Target, a CpXC domain-containing protein from Atribacterota (the sequence may be a single domain of it): MSVCEHIEFQCPSCNSSQTVEIWRSINTQENPELKKELFEGRVNVFHCLECDFEGSLPVDLLYHDVGNQFCVQFFPFEWVLDDKFIQRFRFQDGNVVFDLQKDILNLPAYLQNFQITFNMNEMIRYIIFLEKVLQAGKNR
Starting binder, a 94-residue minibinder: MSALLFALFFLILDAEKEGYEVKTEGLEQFLIQEYRSYKAENDEDDEGIDIEEIFEKLRKKSGKKYNAKEIIKFLKENGVDEDFLGPLVNVEAL

Folding the sequences together gives this model.
């Protein structure tokens, strides 16, 4: 399901506080329009109402393509420097996995093996790559 | 609640909506640990909310397996902090 919330954000340029809508999860079956918004660079981008400042919001985002059965997760890169965040992952057989998945049974495999990215453009590029691979498979 | 747990819940809720029977028995213990860490970081007050009792009530009421949506709804109904639930507080999938 697509999930949004409202947060208070202080503009880094003019210090005005504004309520902004952020997306935490995009489900392309429920909200196909959000894919276009993401690819056009409008998802989780702050536009200050008081000045001309524009910038990406430092929030995590899950992207779930239900129809093509893949997931991509974005985390802000600065979280890599947080030992509490890093401690939630393990290196296993050349893969990075996180501990919580071991306690969940019958989750579909494609939902367990989502790709993690640390940049929104990286997220978009990876989605495009997956779609190209899937399309090539259909043509064979 | 950690960002990874939110991501996992979003995935589980999507699987449930697609009709998968995701077994969430391990989430209970992990949520108990996450909630205790949350309380320790924000407040030492052991006031009123025993998350283990909440899960005992849910097991007694259900008499069967309960899913992630039911867990979230039941935690919210039993007064678990909205700050702990974060974006999950707004999950009202019908």
């Amino acid at each position: 399901m697509s999930v949004c919330e409202h947060i208070e954000f202080q503009c880094p340029s003019c210090n005005s506080s504004q309520t902004v809508e952020i997306w935490r999860s995009i489900n392309t079956q429920e909200n196909p329009e959000l894919k276009k918004e993401l690819f056009e660079g409008r998802v989780n981008v702050f536009h200050c109402l008081e000045c001309d400042f524009e910038g990406s919001l430092p929030v995590d985002l899950l992207y779930h393509d239900v129809g093509n059965q893949f997931c991509v997760q974005f985390f802000p890169f600065e979280w890599v420097l947080d030992d509490k965040f890093i401690q939630r992952f393990r290196f296993q057989d050349g893969n990075v996995v996180f501990d919580l998945q071991k306690d969940i049974l019958n989750l579909p495999a494609y939902l367990q093996n989502f790709q993690i990215t640390f940049n929104m453009n990286e997220m978009i590029r990876y989605i495009i790559f997956l779609e190209k691979v899937l399309q090539a498979g259909k043509n064979r | 609640m950690s960002a990874l747990l939110f991501a996992l819940f979003f995935l589980i809720l999507d699987a449930e909506k697609e009709g998968y029977e995701v077994k969430t028995e391990g989430l209970e213990q992990f949520l108990i640990q996450e909630y205790r860490s949350y309380k320790a970081e924000n407040d030492e007050d052991d006031e009123g909310i025993d998350i283990e009792e909440i899960f005992e009530k849910l097991r007694k009421k259900s008499g069967k397996k309960y899913n992630a949506k039911e867990i979230i709804k039941f935690l919210k109904e039993n007064g678990v902090d909205e700050d702990f639930l974060g974006p999950l507080v707004n999950v009202e999938a019908l």

The site on the target combined a greasy surface, including L62, F75, F89, F98, L100, L105, L111 and F114, with charged residues at its edges, notably E30, K84 and R88. The binder's first helix supplied most of the contacts: L4 lay against target F75, R88, F89 and F98, and F10 against target V3, R24, S25 and L62. The second helix added salt bridges from E34 to target R88 and from E41 to target K84. No binding was ever measured; the structures and the effects described here are all output from a structure prediction model. Each step altered the best design so far, called the incumbent.

The first step made the substitution D to Q at position 14, on the first helix. D14 hydrogen-bonded through its side chain to the backbone of target M1 and to target N27 and H64. Status of D14Q: predicted affinity diminished versus the incumbent, which was kept. Q14 held the bond to the M1 backbone and still touched H64, but the bonds to N27 and H64 were gone. The likely reason is that the neutral amide could not replace the carboxylate at those two partners.

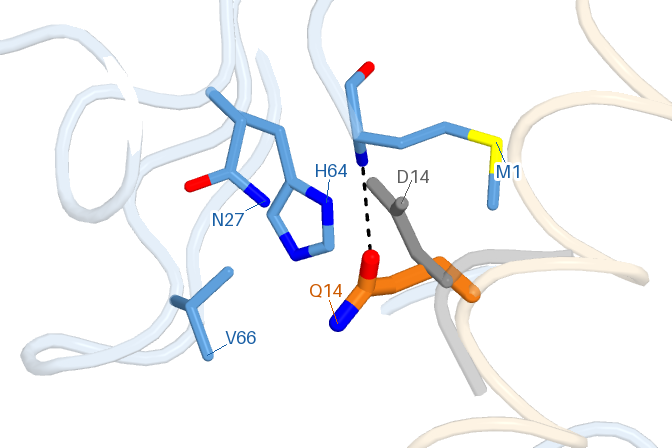
D14Q, with the old side chain in gray, the new one in orange and target residues M1, N27, H64 and V66 in blue. Throughout, dashed lines are the polar contacts of just the one model drawn; the description keeps to bonds found in a majority of the models.

The next step combined S to W at position 2, D to L at position 14 and V to W at position 91. S2 had only grazed target R88, D14 made the bonds just described, and V91, on the last helix, lay against target M1. The binder was altered by all three substitutions together, and its predicted grip on the target was thereby greatly loosened; the incumbent stayed. The model found no reliable placement for the variant, so no new contacts can be read. Leucine cannot make the hydrogen bonds of D14, which probably contributed, though the two added tryptophans cannot be separated from it.

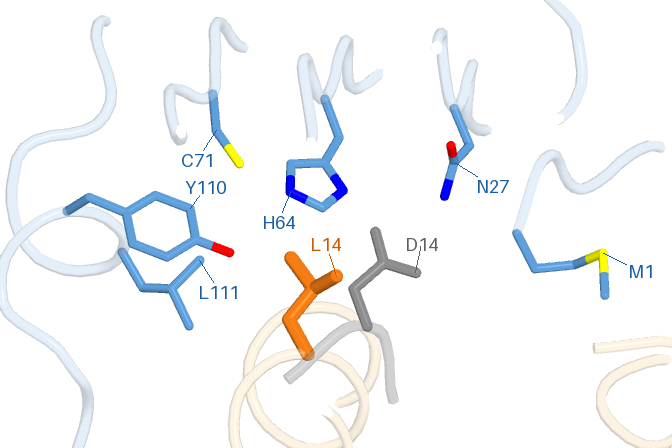
D14L beside target residues M1, N27, H64, C71, Y110 and L111.

Position 13, also on the first helix, then went from L to Q. L13 rested against target M1. All told, the L13Q variant was predicted to bind the target more weakly, and the incumbent was retained. Q13 still touched M1, so the contact survived while its character changed: a polar amide is probably a poorer partner for methionine than a greasy leucine.

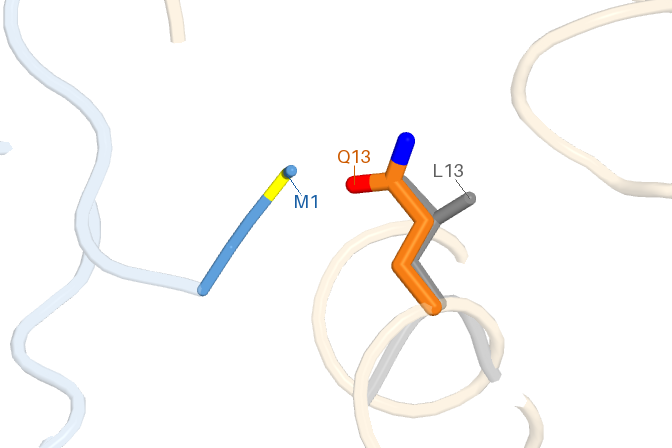
L13Q beside target residue M1.

Three substitutions followed together: A to G at position 15, G to E at position 26 and F to W at position 30. A15 touched target P108, G26 only skimmed D103, and F30, on the second helix, covered L100. Model output for the trio: predicted binding to the target essentially unaltered, so the incumbent stood. W30 reached I104 as well as L100, and E26 also met I104, but V22 and K23 of the binder lost their contacts with target L107 and L105. Gains and losses may simply have offset each other.

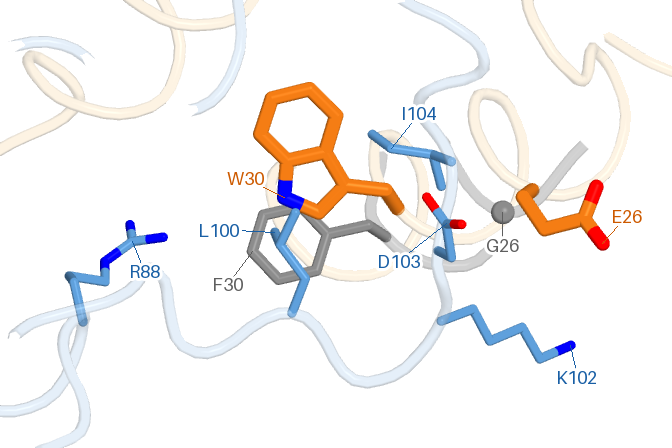
F30W and G26E beside target residues R88, L100, K102, D103 and I104.

The next substitution was L to A at position 5, where the leucine made only slight contact with target L100. Status of L5A: predicted affinity improved over the incumbent, and the variant was carried forward. A5 itself touched nothing steadily. Elsewhere, binder I12 gained target L107 and L27 gained L105, while A15 lost P108. The smaller side chain may have let its neighbors settle better against the target.

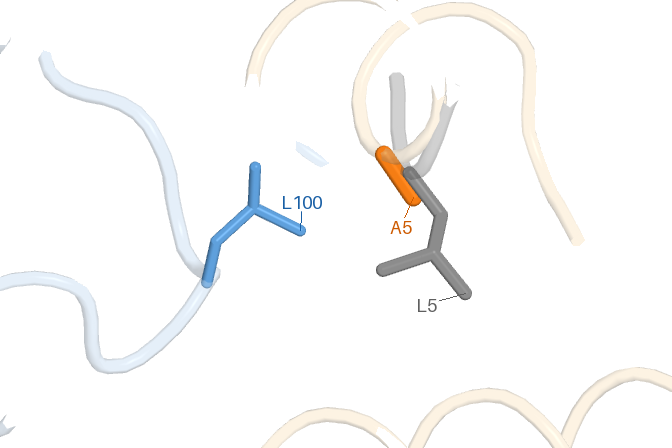
L5A beside target residue L100.

On that new incumbent, V became I at position 91, where the valine now had no steady contact with the target. The binder was altered by V91I alone, and its predicted grip was kept about as it was; the incumbent did not change. I91 had no steady contact either, which fits so small a change between two greasy side chains.

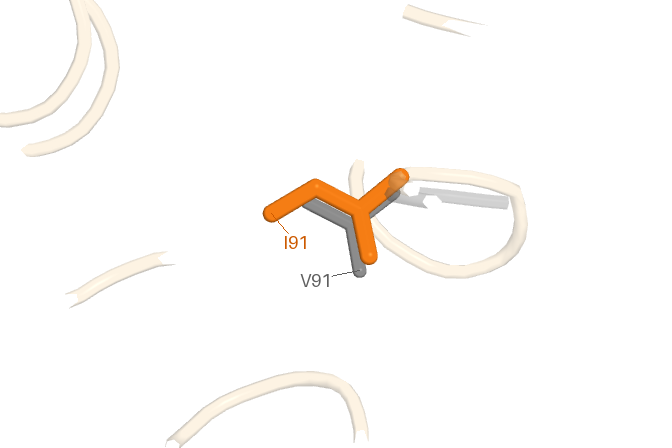
V91I, with no target residue close enough to be drawn.

Next came F to Y at position 10, L to K at position 11 and K to R at position 69. F10 lay against target V3, R24, S25 and L62; L11 covered L62, H64, C71, L111 and F114; K69 touched nothing steadily. All told, the triple variant was predicted to bind the target about equally well, and it was not carried forward. Y10 kept every contact of F10. K11 gave up H64 and F114 but gained side-chain hydrogen bonds to the backbone of L111 and N113, which may have paid for the lost greasy contact.

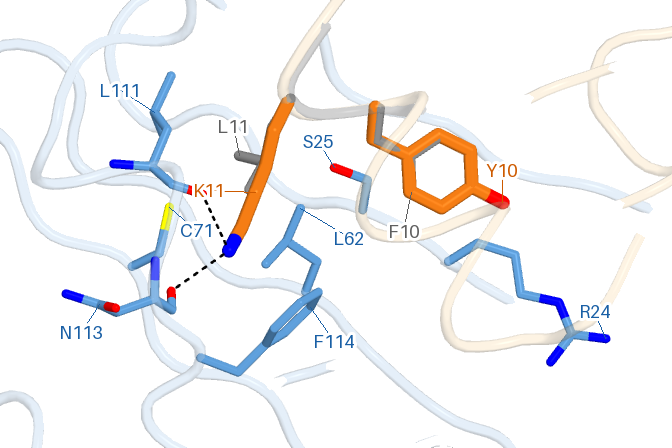
L11K and F10Y beside target residues R24, S25, L62, C71, L111, N113 and F114.

The following step paired L to R at position 8 with L to Q at position 94. L8 touched target L100, K102 and L105, and L94, at the end of the chain, touched M1 and V3. Model output for L8R with L94Q: improved predicted binding to the target, and the pair became the incumbent. R8 stayed against L100 and L105, while Q94 only brushed M1. Arginine's long side chain can still cover leucines, which may explain why the charge was tolerated, but the pair was never split.

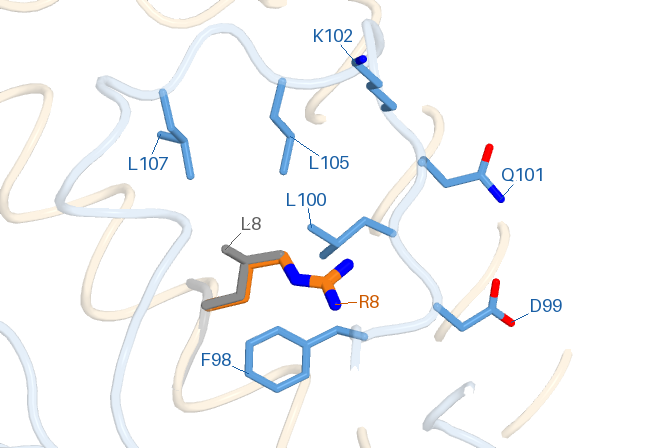
L8R beside target residues F98, D99, L100, Q101, K102, L105 and L107.

Position 8 changed again, from R to S, along with Q to R at position 33 and E to Y at position 34. R8 covered target L100 and L105, Q33 hydrogen-bonded to Q101, and E34 held its salt bridge to R88. Status of the triple variant: predicted affinity far lower than the incumbent's, which was kept. S8 scarcely reached L100, R33 kept contact with Q101 but not the hydrogen bond, and Y34 only grazed R88. Losing the opposite-charge pair with R88 probably hurt, although the other two changes also cost contacts.

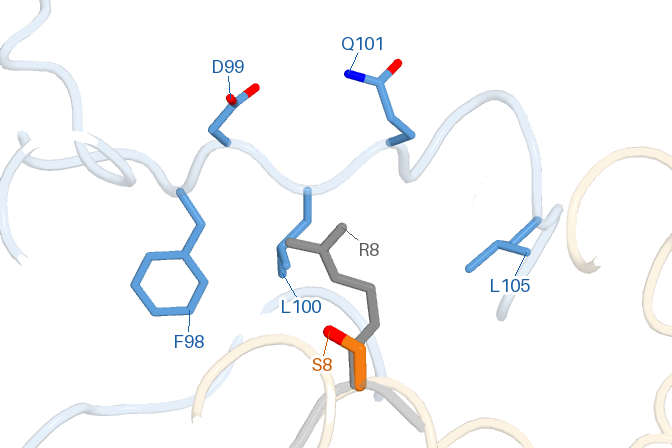
R8S beside target residues F98, D99, L100, Q101 and L105.

Three first-helix positions changed next: F to L at 6, A to L at 15 and E to Y at 18. F6 and A15 made only slight contacts, while E18 hydrogen-bonded to target Q29. The binder was altered by all three, and its predicted grip was thereby badly loosened; the incumbent remained. L15 gained P108 and L111, and Y18 touched Q29 and V66 without the hydrogen bond. The backbone bond from binder E21 to target N106 was also lost. The added bulk may have shifted the helix, so that new contacts came at the expense of old ones.

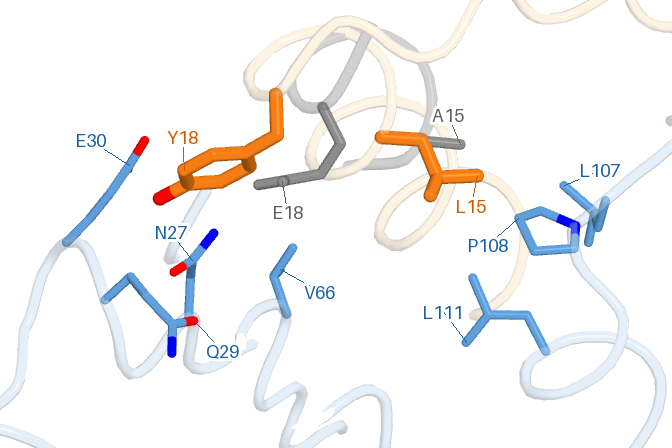
A15L and E18Y beside target residues N27, Q29, E30, V66, L107, P108 and L111.

A to W at position 3 was then joined with P to Y at position 87. A3 sat against target F75 and W79, and P87, in a loop, against R24. All told, the double variant was predicted to bind the target far more weakly, leaving the incumbent in place. Again the model could not settle on a trustworthy pose. Both new side chains are much larger than those they replaced, and crowding is a plausible cause, but neither was tested alone.

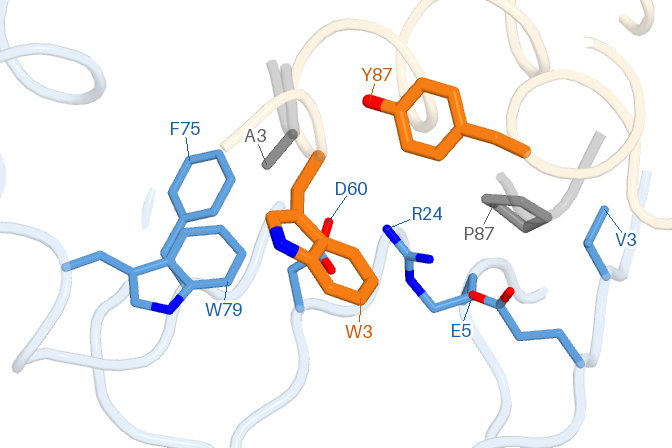
A3W and P87Y beside target residues V3, E5, R24, D60, F75 and W79.

The binder's own first residue went from M to Q, a position with no steady target contact. Model output for M1Q: badly impaired predicted binding to the target, so the incumbent was kept. Q1 made no steady contact either. Binder L4 lost target F114, I12 lost L107 and K17 lost its packing against E30, but these shifts do not show why a residue away from the target should matter so much.

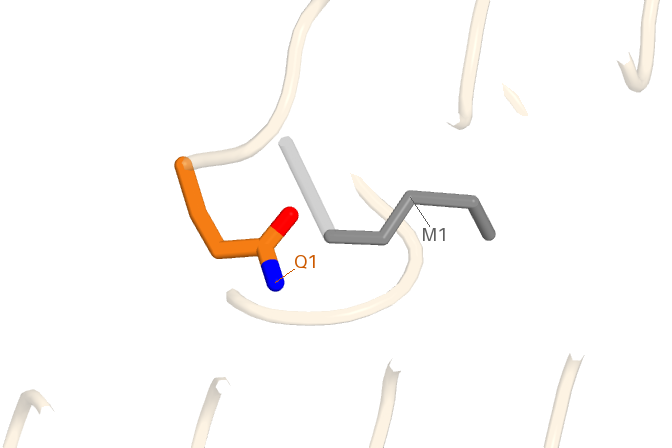
M1Q on the binder, the old binder laid onto the new pose, with no target residue close enough to be drawn.

L to I at position 4, E to K at position 21 and V to A at position 91 came next. L4 lay against target R88, F89, F98 and F114, E21 made a backbone hydrogen bond to N106, and V91 touched target M1. Status of the triple variant: predicted affinity diminished versus the incumbent, which stayed. I4 exchanged F114 for F75, A91 still met M1, and K21 merely skimmed N106. The lost backbone bond is the clearest deficit, though it cannot be given sole blame.

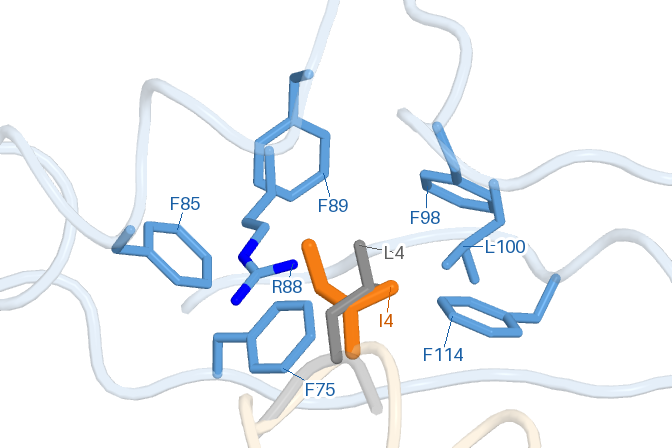
L4I beside target residues F75, F85, R88, F89, F98, L100 and F114.

Another trio followed: A to G at position 3, S to I at position 37 and V to I at position 91. A3 touched target F75 and W79, S37 nothing steadily, and V91 target M1. The binder was altered by the three together, and its predicted grip was thereby tightened; the variant became the incumbent. G3 made only light contact with D60, F75 and W79, I37 brushed R88, and I91 kept M1. Binder L27 lost L105. These contacts do not explain the gain.

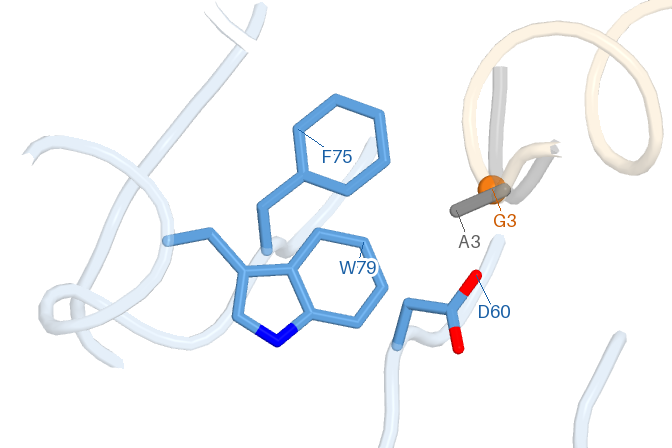
A3G beside target residues D60, F75 and W79.

M1Q returned on this incumbent, joined by N to Y at position 90. Neither original residue had steady contact with the target. All told, the double variant was predicted to bind the target far more weakly, and the incumbent held. Q1 now touched target W79 and Y90 touched E5, yet binder A7 lost F114 and D14 came close to target E30. That proximity of like charges may have been unfavorable.

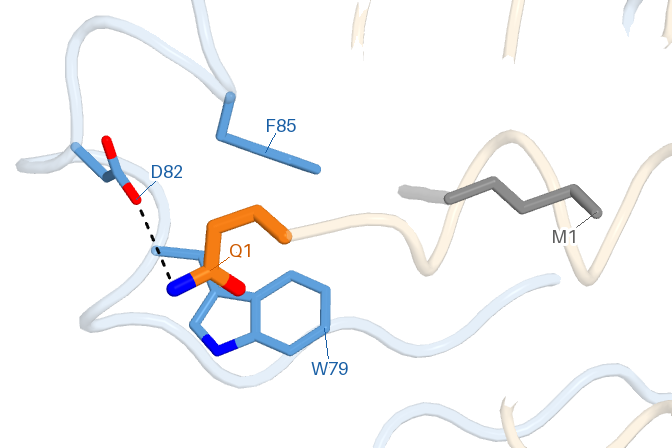
M1Q on the binder, the old binder laid onto the new pose, beside target residues W79, D82 and F85.

M1Q was also paired with L to V at position 13, where the leucine lay against target M1. Model output for the pair: impaired predicted binding to the target, with the incumbent unchanged. V13 kept its contact with M1 and Q1 touched W79, but S2 lost a hydrogen bond to R88 and D14 again neared E30. Valine is smaller than leucine and may fill the spot less well, though M1Q clouds that reading.

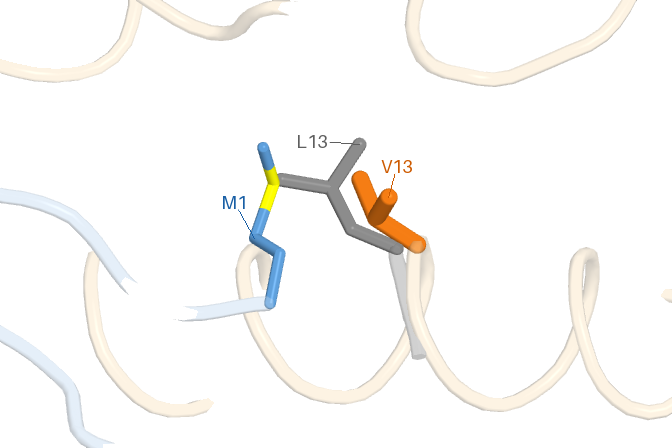
L13V beside target residue M1.

The best design overall was therefore the one carrying L5A, L8R, L94Q, A3G, S37I and V91I, predicted to bind far more strongly than the starting binder: MSGLAFARFFLILDAEKEGYEVKTEGLEQFLIQEYRIYKAENDEDDEGIDIEEIFEKLRKKSGKKYNAKEIIKFLKENGVDEDFLGPLVNIEAQ

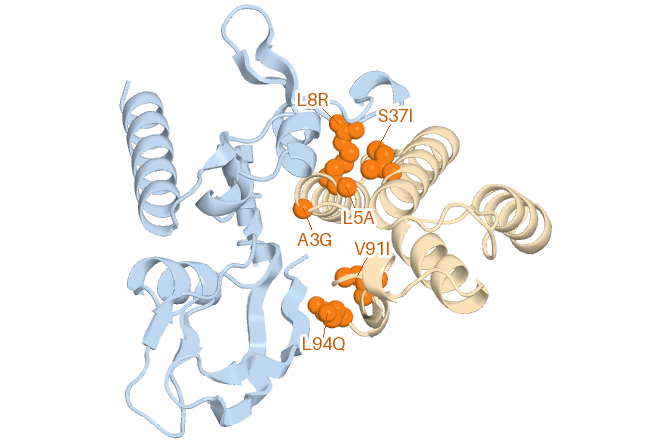
The whole final complex, with the target in pale blue, the binder in pale orange and the side chains that differ from the start as orange spheres.

The predictions favor a first helix that carries most of the interface. Position 14 calls for an acid that can bond to target N27, H64 and the M1 backbone; glutamine alone fell short. Position 13 favors leucine against target M1, since glutamine weakened it and valine did no better in company. Position 4 suits a greasy side chain among F75, F89, F98 and F114, and position 10 an aromatic one, phenylalanine or, within a neutral trio, tyrosine. Position 11 accepted leucine or, in that same trio, lysine.

Position 8 appears to want length, with arginine covering L100 and L105, whereas serine lost ground in a mixed variant. Acids at 34 and 41 face R88 and K84, and replacing E34 coincided with a large loss. Position 5 favors alanine over leucine. At 91, valine and isoleucine were interchangeable when tested alone. Tryptophan at position 3 and extra bulk at 15 and 18 are best avoided, though each was tried only in combination. The binder's own M1 is best left alone: glutamine there was unfavorable by itself and in both pairings, for reasons the contacts do not reveal.